Interviewer: The target is dihydroneopterin aldolase, a folate biosynthesis enzyme, from Betaproteobacteria. The site is a mostly helical surface with adjoining loops, and the binder is a nanobody, numbered sequentially along its chain.

Target sequence: MDIIFLKEFRIKTLIGIYPWERKIPQTIELNIEIALPSRQAGMSDRIEDALDYSQVVHRINAILDQQHFSLLEALTENIAQMILIEFDSPWVKISAAKLDVIPGVKQLGICIERSQS

Starting binder: QWQLVESGGGLVQAGGSLRLSCTASGFFISNYYTGWYRQTAGNEREWVAFISDFGETYYADSVKGRFTISRDNAKNTVYLQMNSLKPEDTAVYYCATKVRSYRGVKIYWGQGTPVTVSS

Predicted complex (target, then binder):
Amino acid sequence: MDIIFLKEFRIKTLIGIYPWERKIPQTIELNIEIALPSRQAGMSDRIEDALDYSQVVHRINAILDQQHFSLLEALTENIAQMILIEFDSPWVKISAAKLDVIPGVKQLGICIERSQS
Amino acid sequence: QWQLVESGGGLVQAGGSLRLSCTASGFFISNYYTGWYRQTAGNEREWVAFISDFGETYYADSVKGRFTISRDNAKNTVYLQMNSLKPEDTAVYYCATKVRSYRGVKIYWGQGTPVTVSS
């Protein structure tokens, strides 16, 4: 299974349940692995056979600009389902983490794995 | 798999009301434009109402002031409240979600729910 990855993708977004979290953006770090729909792009060298990773980043930014999530689980699930449907991916793995929110803990987050069913 | 399931259609007298529901599975309706088309026999489907990912609503001129579209993101459901129904509103109503993918725009359709408005 051939996988495209986005590592250490940092973005500021409103995330959390507390009143201050609804007003002050926090930096989250995403790590995303996306299965290719086919090996055709690697075999054909044609752009129409390839998954366009810049559009994945664009869509994530658009979702986070338009929606504000209370839970990292909800944020991560929304992005996972968007990737599966909009990019025809058979499988995605996503982690989302808040940075430096607990003394001594660099990252606190969730990791999910989803497939087309 | 994605799915859109309509409900709430039926027979109603002119001047009456119906509420249509469209529940999505396999994707989050909050990310896309979702709304309603309708079709009478022998005609193309015509758009009726849409709600955007930002929650902004749009209506065809023939239904403005009578129909209201709304969305409940927690239930992944879009509603069409149809008031002051007229016989010309008789049609099969289809839920539709417009998805912009990297390969173009895809429209995901429900199975349709018939609405009959009798005089």

Designer: Every structure and outcome here is computed, with no experimental check. Each variant is built on and compared with the template, the best design so far. The first template has no reliably predicted position on the target.

Interviewer: Is Y32L+R103F tolerated without loss of affinity?

Designer: No, predicted affinity drops. CDR1 trades an aromatic ring for leucine and CDR3 loses a positive charge, but neither design docks convincingly, so contacts cannot explain the result.

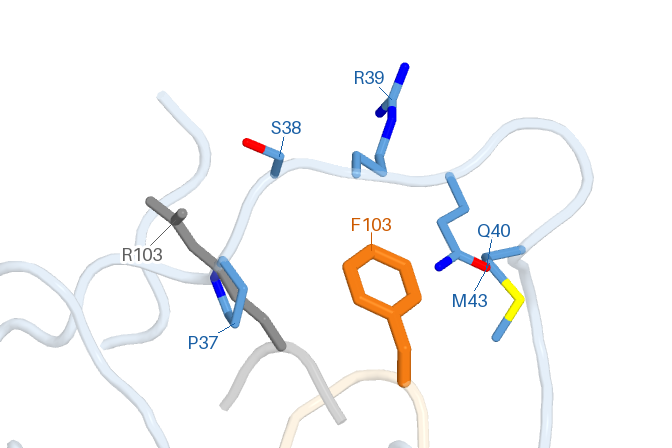
R103F near target R39, Q40 and M43, with the old binder laid onto the new pose (old side chain gray, new orange, target blue). The close-ups each come from a single predicted structure, whose polar contacts are dashed; the description keeps to bonds found in a majority of the models.

Interviewer: Does binding get worse or better with N31S?

Designer: Worse, most likely. An amide in CDR1 gives way to a shorter hydroxyl side chain. Placement remains uncertain, leaving the cause open.

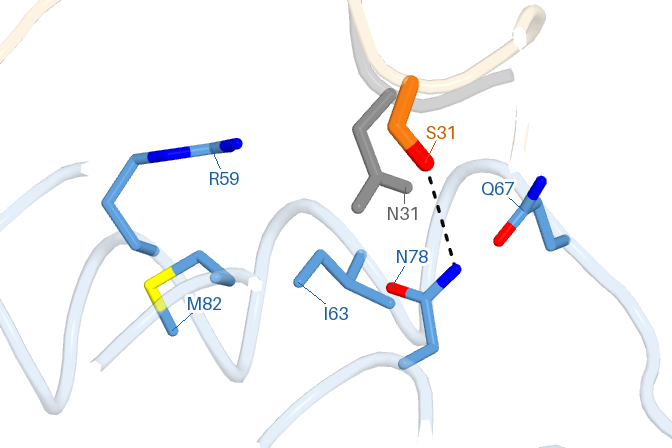
N31S near target I63, Q67 and N78.

Interviewer: Is D53P likely to harm binding?

Designer: No, it is likely very beneficial, and it becomes the template. The binder now has a defined position, with P53 in CDR2 resting against target Q66. Proline may stiffen the loop, and removing a negative charge may suit a site with several acidic residues.

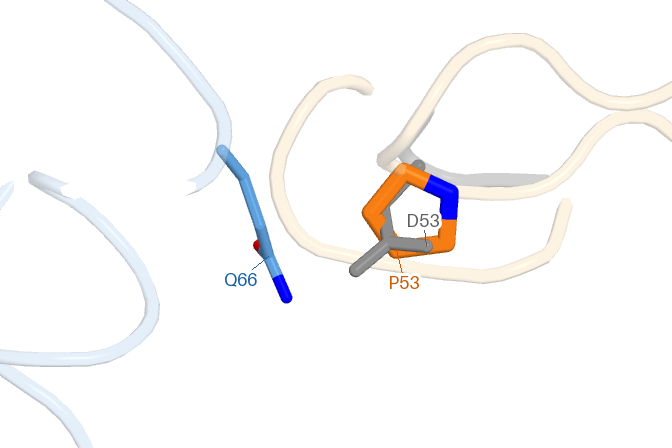
D53P beside target Q66.

Interviewer: Is S30Y predicted to improve on the template?

Designer: No, it is a large step backward. S30 in CDR1 hydrogen-bonds to target Q67, whereas the tyrosine variant has no dependable placement. The ring is probably too bulky for this polar spot.

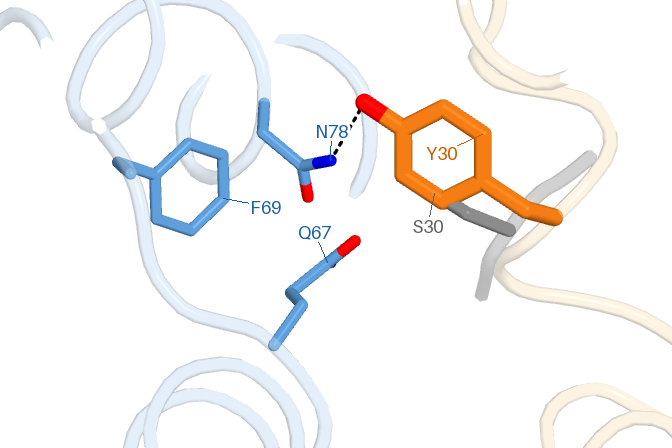
S30Y near target Q67, F69 and N78.

Interviewer: What consequence does S101K have for binding?

Designer: Predicted binding becomes stronger, and the change is kept. Serine in CDR3 only grazes target E86. Lysine lies against it, hydrogen-bonds to the backbone of target I85 and forms a salt bridge with target D88, which binder R103 gives up. Binder Y102 also gains contact with target L51. Lysine's reach and charge seem to suit this acidic patch.

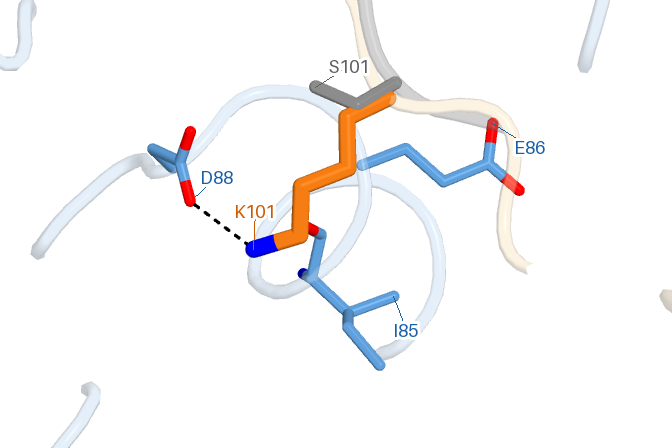
S101K with target I85, E86 and D88.

Interviewer: Is N31D+K101E tolerated without losing affinity?

Designer: No, modelled affinity falls sharply, and docking becomes uncertain. In the template, N31 touches target I63 and hydrogen-bonds to target Q67 and N78, while K101 pairs with target D88. Aspartate removes a hydrogen-bond donor and glutamate reverses a charge, so either could be responsible.

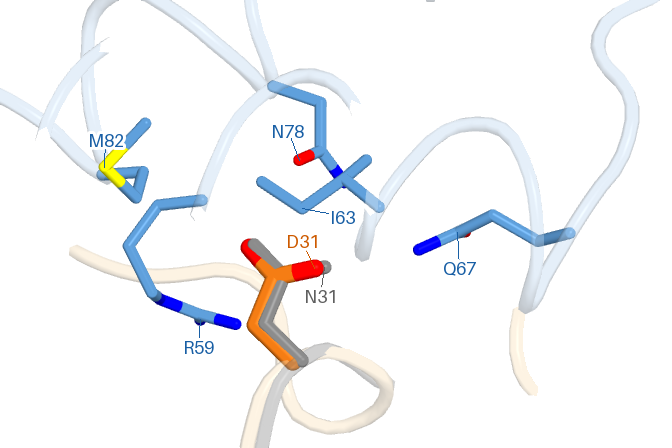
N31D near target I63, Q67 and N78, with the variant laid onto the template's pose.

Interviewer: Is binding worse or better with S30T?

Designer: Most likely neither, so serine stays. Threonine preserves the hydrogen bond to target Q67. Together with the tyrosine result, this suggests the position suits a hydroxyl on a small side chain.

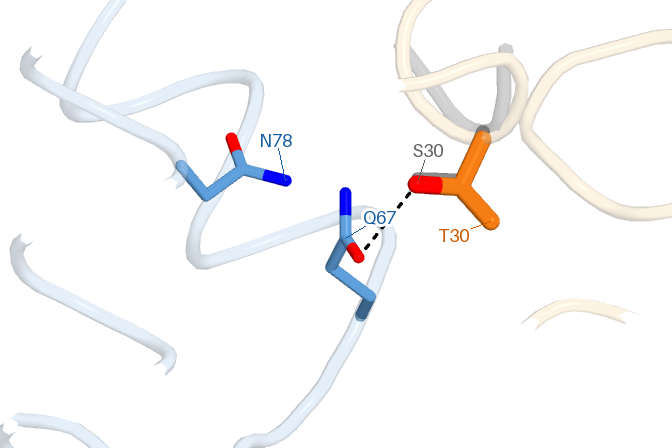
S30T beside target Q67 and N78.

Interviewer: Is Y32L alone likely to be harmful?

Designer: Yes, likely very harmful. Y32 lies against target E86 and hydrogen-bonds to it, and with leucine the binder has no clear placement. Leucine offers neither the flat ring nor the hydroxyl, which plausibly explains the loss.

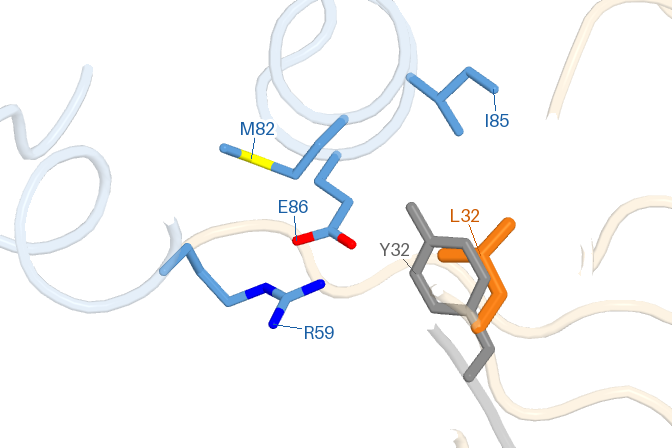
Y32L near target R59, M82, I85 and E86.

Interviewer: Is F54Y+Y102P predicted to be an improvement?

Designer: Yes, and both changes enter the template. In CDR2, F54 touches target Q66; tyrosine keeps that contact and adds packing and a hydrogen bond with target D65, whose carboxylate suits a hydroxyl donor.

In CDR3, proline still meets target F87 but gives up tyrosine's contacts with target A50, L51 and D52, along with a backbone hydrogen bond to target E86. Elsewhere, binder N31 gains a backbone hydrogen bond to target R59, and binder K101 stops leaning on target E86. Loop stiffening may offset the losses, but neither change can be credited alone.

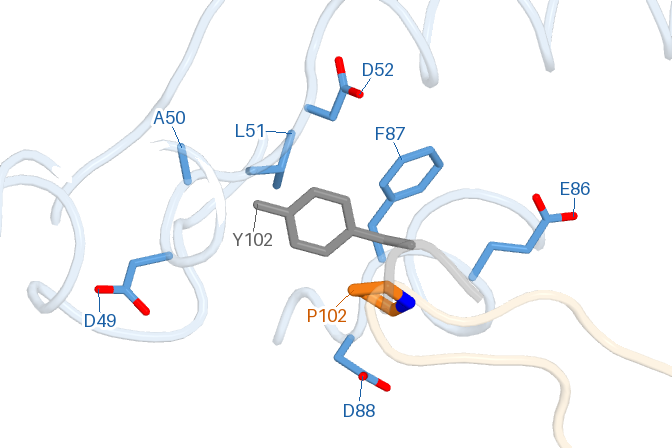
Y102P near target A50, L51, D52, E86 and F87.

Interviewer: What does P102E+R103W do to binding?

Designer: Binding is predicted to become much weaker, with no trustworthy docking. In the template, P102 meets target F87, while R103 has no consistent partner. Adding an acid and removing a base may be unfavorable near the target's carboxylates, or tryptophan may be too large.

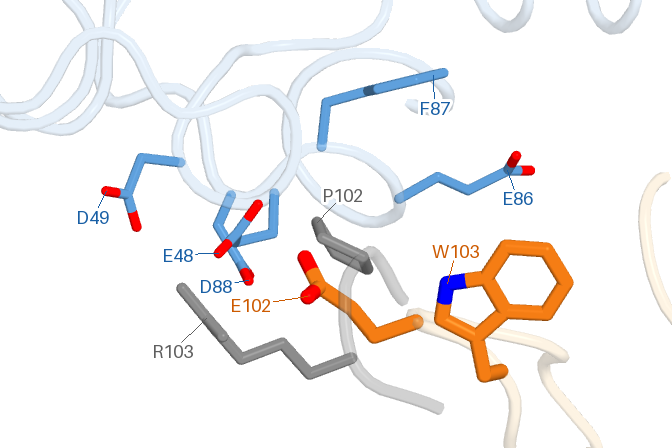
P102E+R103W near target E48, D49, F87 and D88, overlaid on the template's pose.

Interviewer: Is N31D tolerated by itself?

Designer: No, predicted affinity drops steeply. N31 engages target R59, I63, Q67 and N78, and with aspartate the binder's position is unresolved. The two side chains are almost the same size, so the missing amide donor or the added charge is the likely cause.

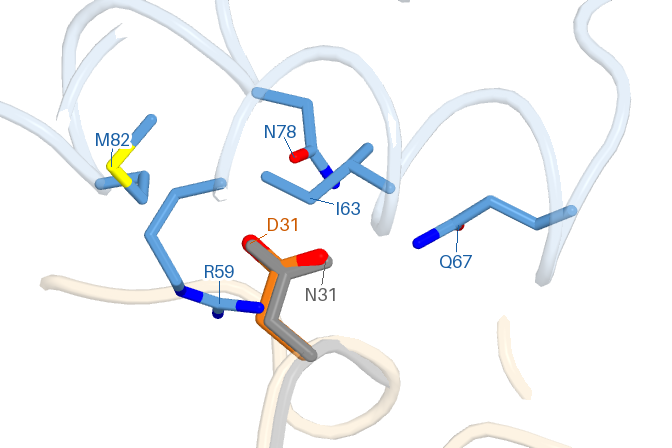
N31D among target R59, I63, Q67 and N78, overlaid on the template's pose.

Interviewer: Does binding get worse or better with Y54H+Y108E?

Designer: Much worse, most likely. Histidine retains contact with target Q66 but loses target D65. In CDR3, Y108 covers target I85, whereas glutamate finds no stable partner. Binder V99 and K101 also lose their packing on I85, and binder W2 leaves target Q116.

Binder R100 gains contact with target R59 and a salt bridge with target E86, apparently too little compensation. Uncovering a hydrophobic side chain may be costly, though the two changes are not separated.

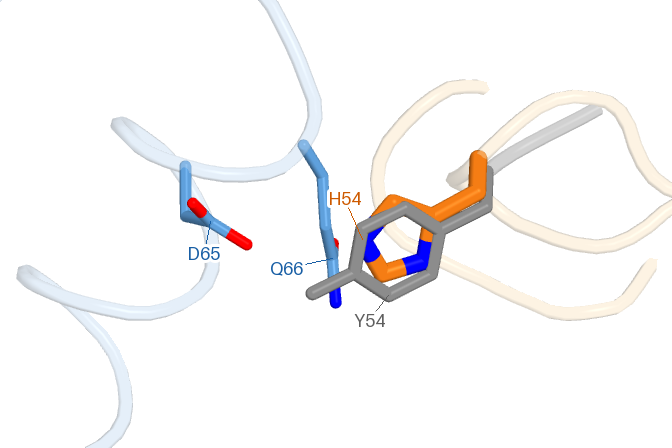
Y54H beside target D65 and Q66.

Interviewer: Is Y32R+P102N likely to harm binding?

Designer: Yes, likely severely. The template's Y32 engages target E86 and its P102 meets target F87, but this variant cannot be placed with confidence. Arginine could in principle pair with E86, yet target R59 is nearby and might repel it. This pair alone cannot assign blame.

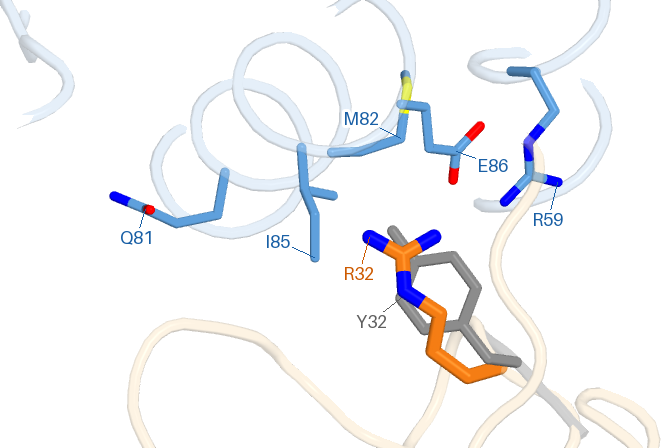
Y32R near target R59, M82 and E86, overlaid on the template's pose.

Interviewer: Is P102N alone predicted to beat the template?

Designer: No, they are roughly equal, so proline stays. Packing against target F87 gives way to glancing contacts with target A50, L51, E86 and F87. Binder K101 shifts its packing from target I85 to E86, and binder R103 hydrogen-bonds to the backbone of target E48. This tolerance points to Y32R as the main problem in the previous pair.

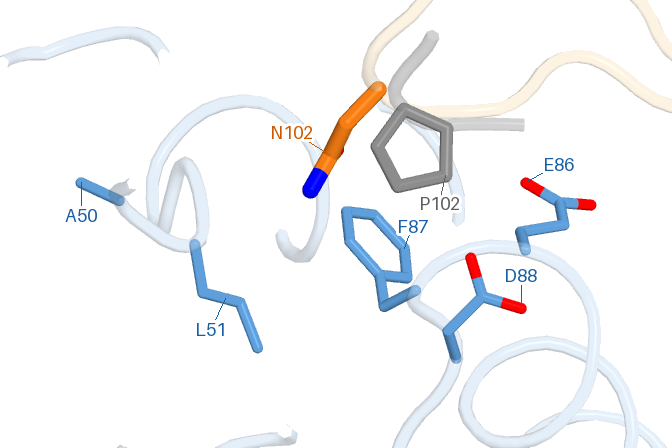
P102N near target A50, L51, E86 and F87.

Interviewer: What consequence does G26S have?

Designer: Essentially none for predicted binding, and glycine stays. Either residue at this CDR1 position only brushes target Q81, suggesting a peripheral role. Binder W2 picks up target L84, while binder K101 loses its packing against target I85.

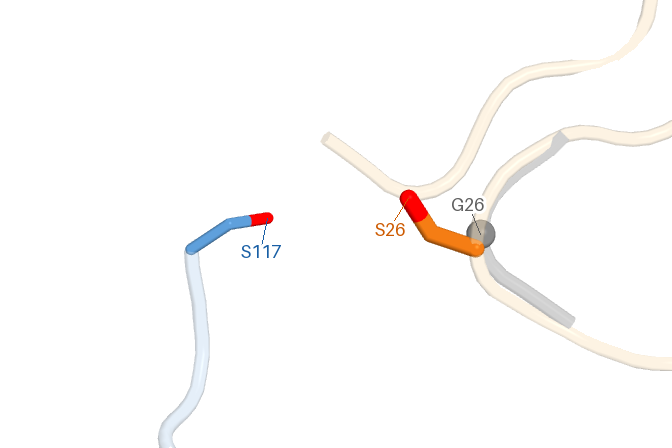
G26S with target S117.

Interviewer: Is F28N+Y32F tolerated without loss of affinity?

Designer: No, computed affinity falls heavily, and no clear docking remains. F28 in CDR1 lies across target E77, N78 and Q81, a surface that the smaller asparagine would probably cover poorly. Phenylalanine at 32 keeps the ring but lacks the hydroxyl for bonding to target E86. Either loss could matter.

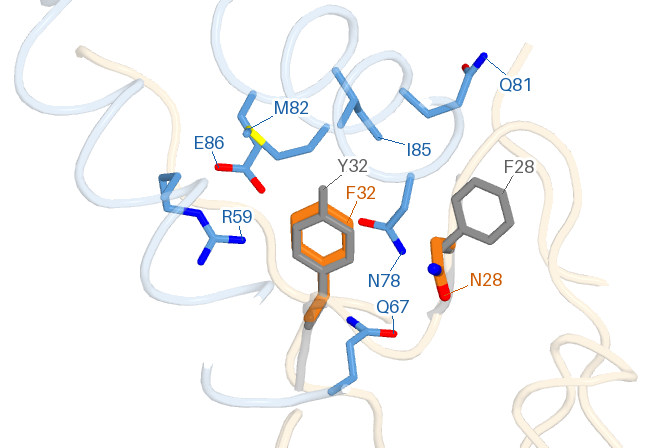
F28N+Y32F near target N78, Q81 and E86, overlaid on the template's pose.

Interviewer: Is binding worse or better with R100H+K101I?

Designer: Far worse, most likely, and placement becomes unreliable. R100 only skims target Q55, R59 and E86, while K101 bonds to the backbone of target I85 and pairs with target D88. Isoleucine's side chain can do neither, making it the likelier culprit, although histidine may contribute.

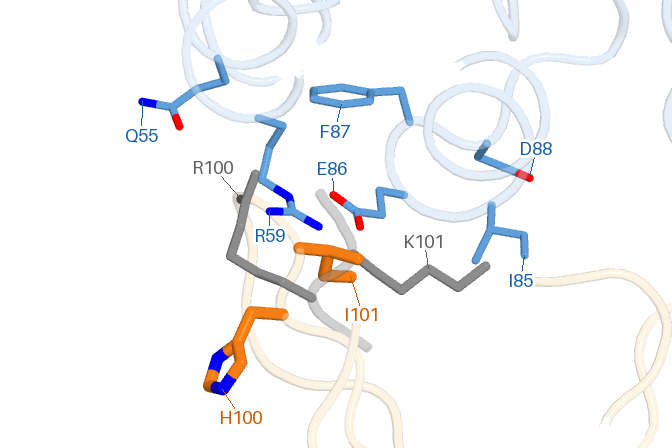
R100H+K101I near target Q55, R59, I85, E86 and D88.

Interviewer: Which design ranks best overall?

Designer: The one carrying D53P+F54Y+S101K+Y102P. It is predicted to bind far better than the start, with a confidently modelled interface.

Its sequence: QWQLVESGGGLVQAGGSLRLSCTASGFFISNYYTGWYRQTAGNEREWVAFISPYGETYYADSVKGRFTISRDNAKNTVYLQMNSLKPEDTAVYYCATKVRKPRGVKIYWGQGTPVTVSS

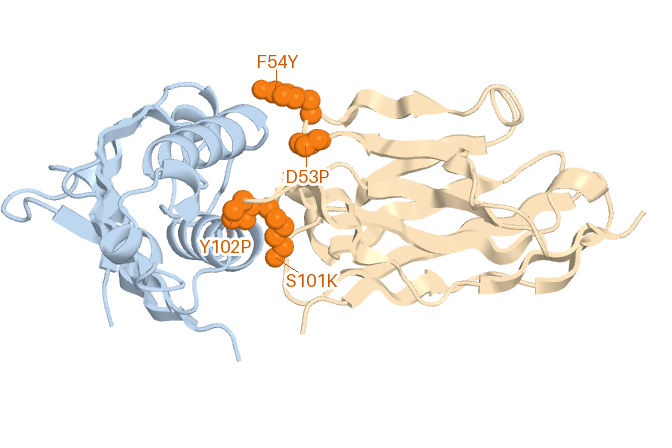
The final complex, with the target pale blue, the binder pale orange and side chains that differ from the start as orange spheres.

Interviewer: What does this target want from a binder?

Designer: In CDR1, the predictions favor an aromatic ring at 28 against target E77, N78 and Q81, and serine or threonine at 30 for target Q67. They also favor asparagine at 31 for target Q67 and N78, and tyrosine at 32 for target E86. In CDR2, they favor proline at 53 and tyrosine at 54, covering target Q66 and D65.

In CDR3, they favor lysine at 101 for target D88, while 102 accepts proline or asparagine. Binder W2, F27, V99 and Y108 supply hydrophobic cover around target I85. The preferences at 28, 54 and 108 rest on paired changes, and those at 2, 27 and 99 on contacts alone.

The predictions argue against bulk at 30, an acid at 31 or 53, and replacing the tyrosine at 32. With less certainty, they also disfavor acids at 101, 102 or 108, and changes that uncover target I85.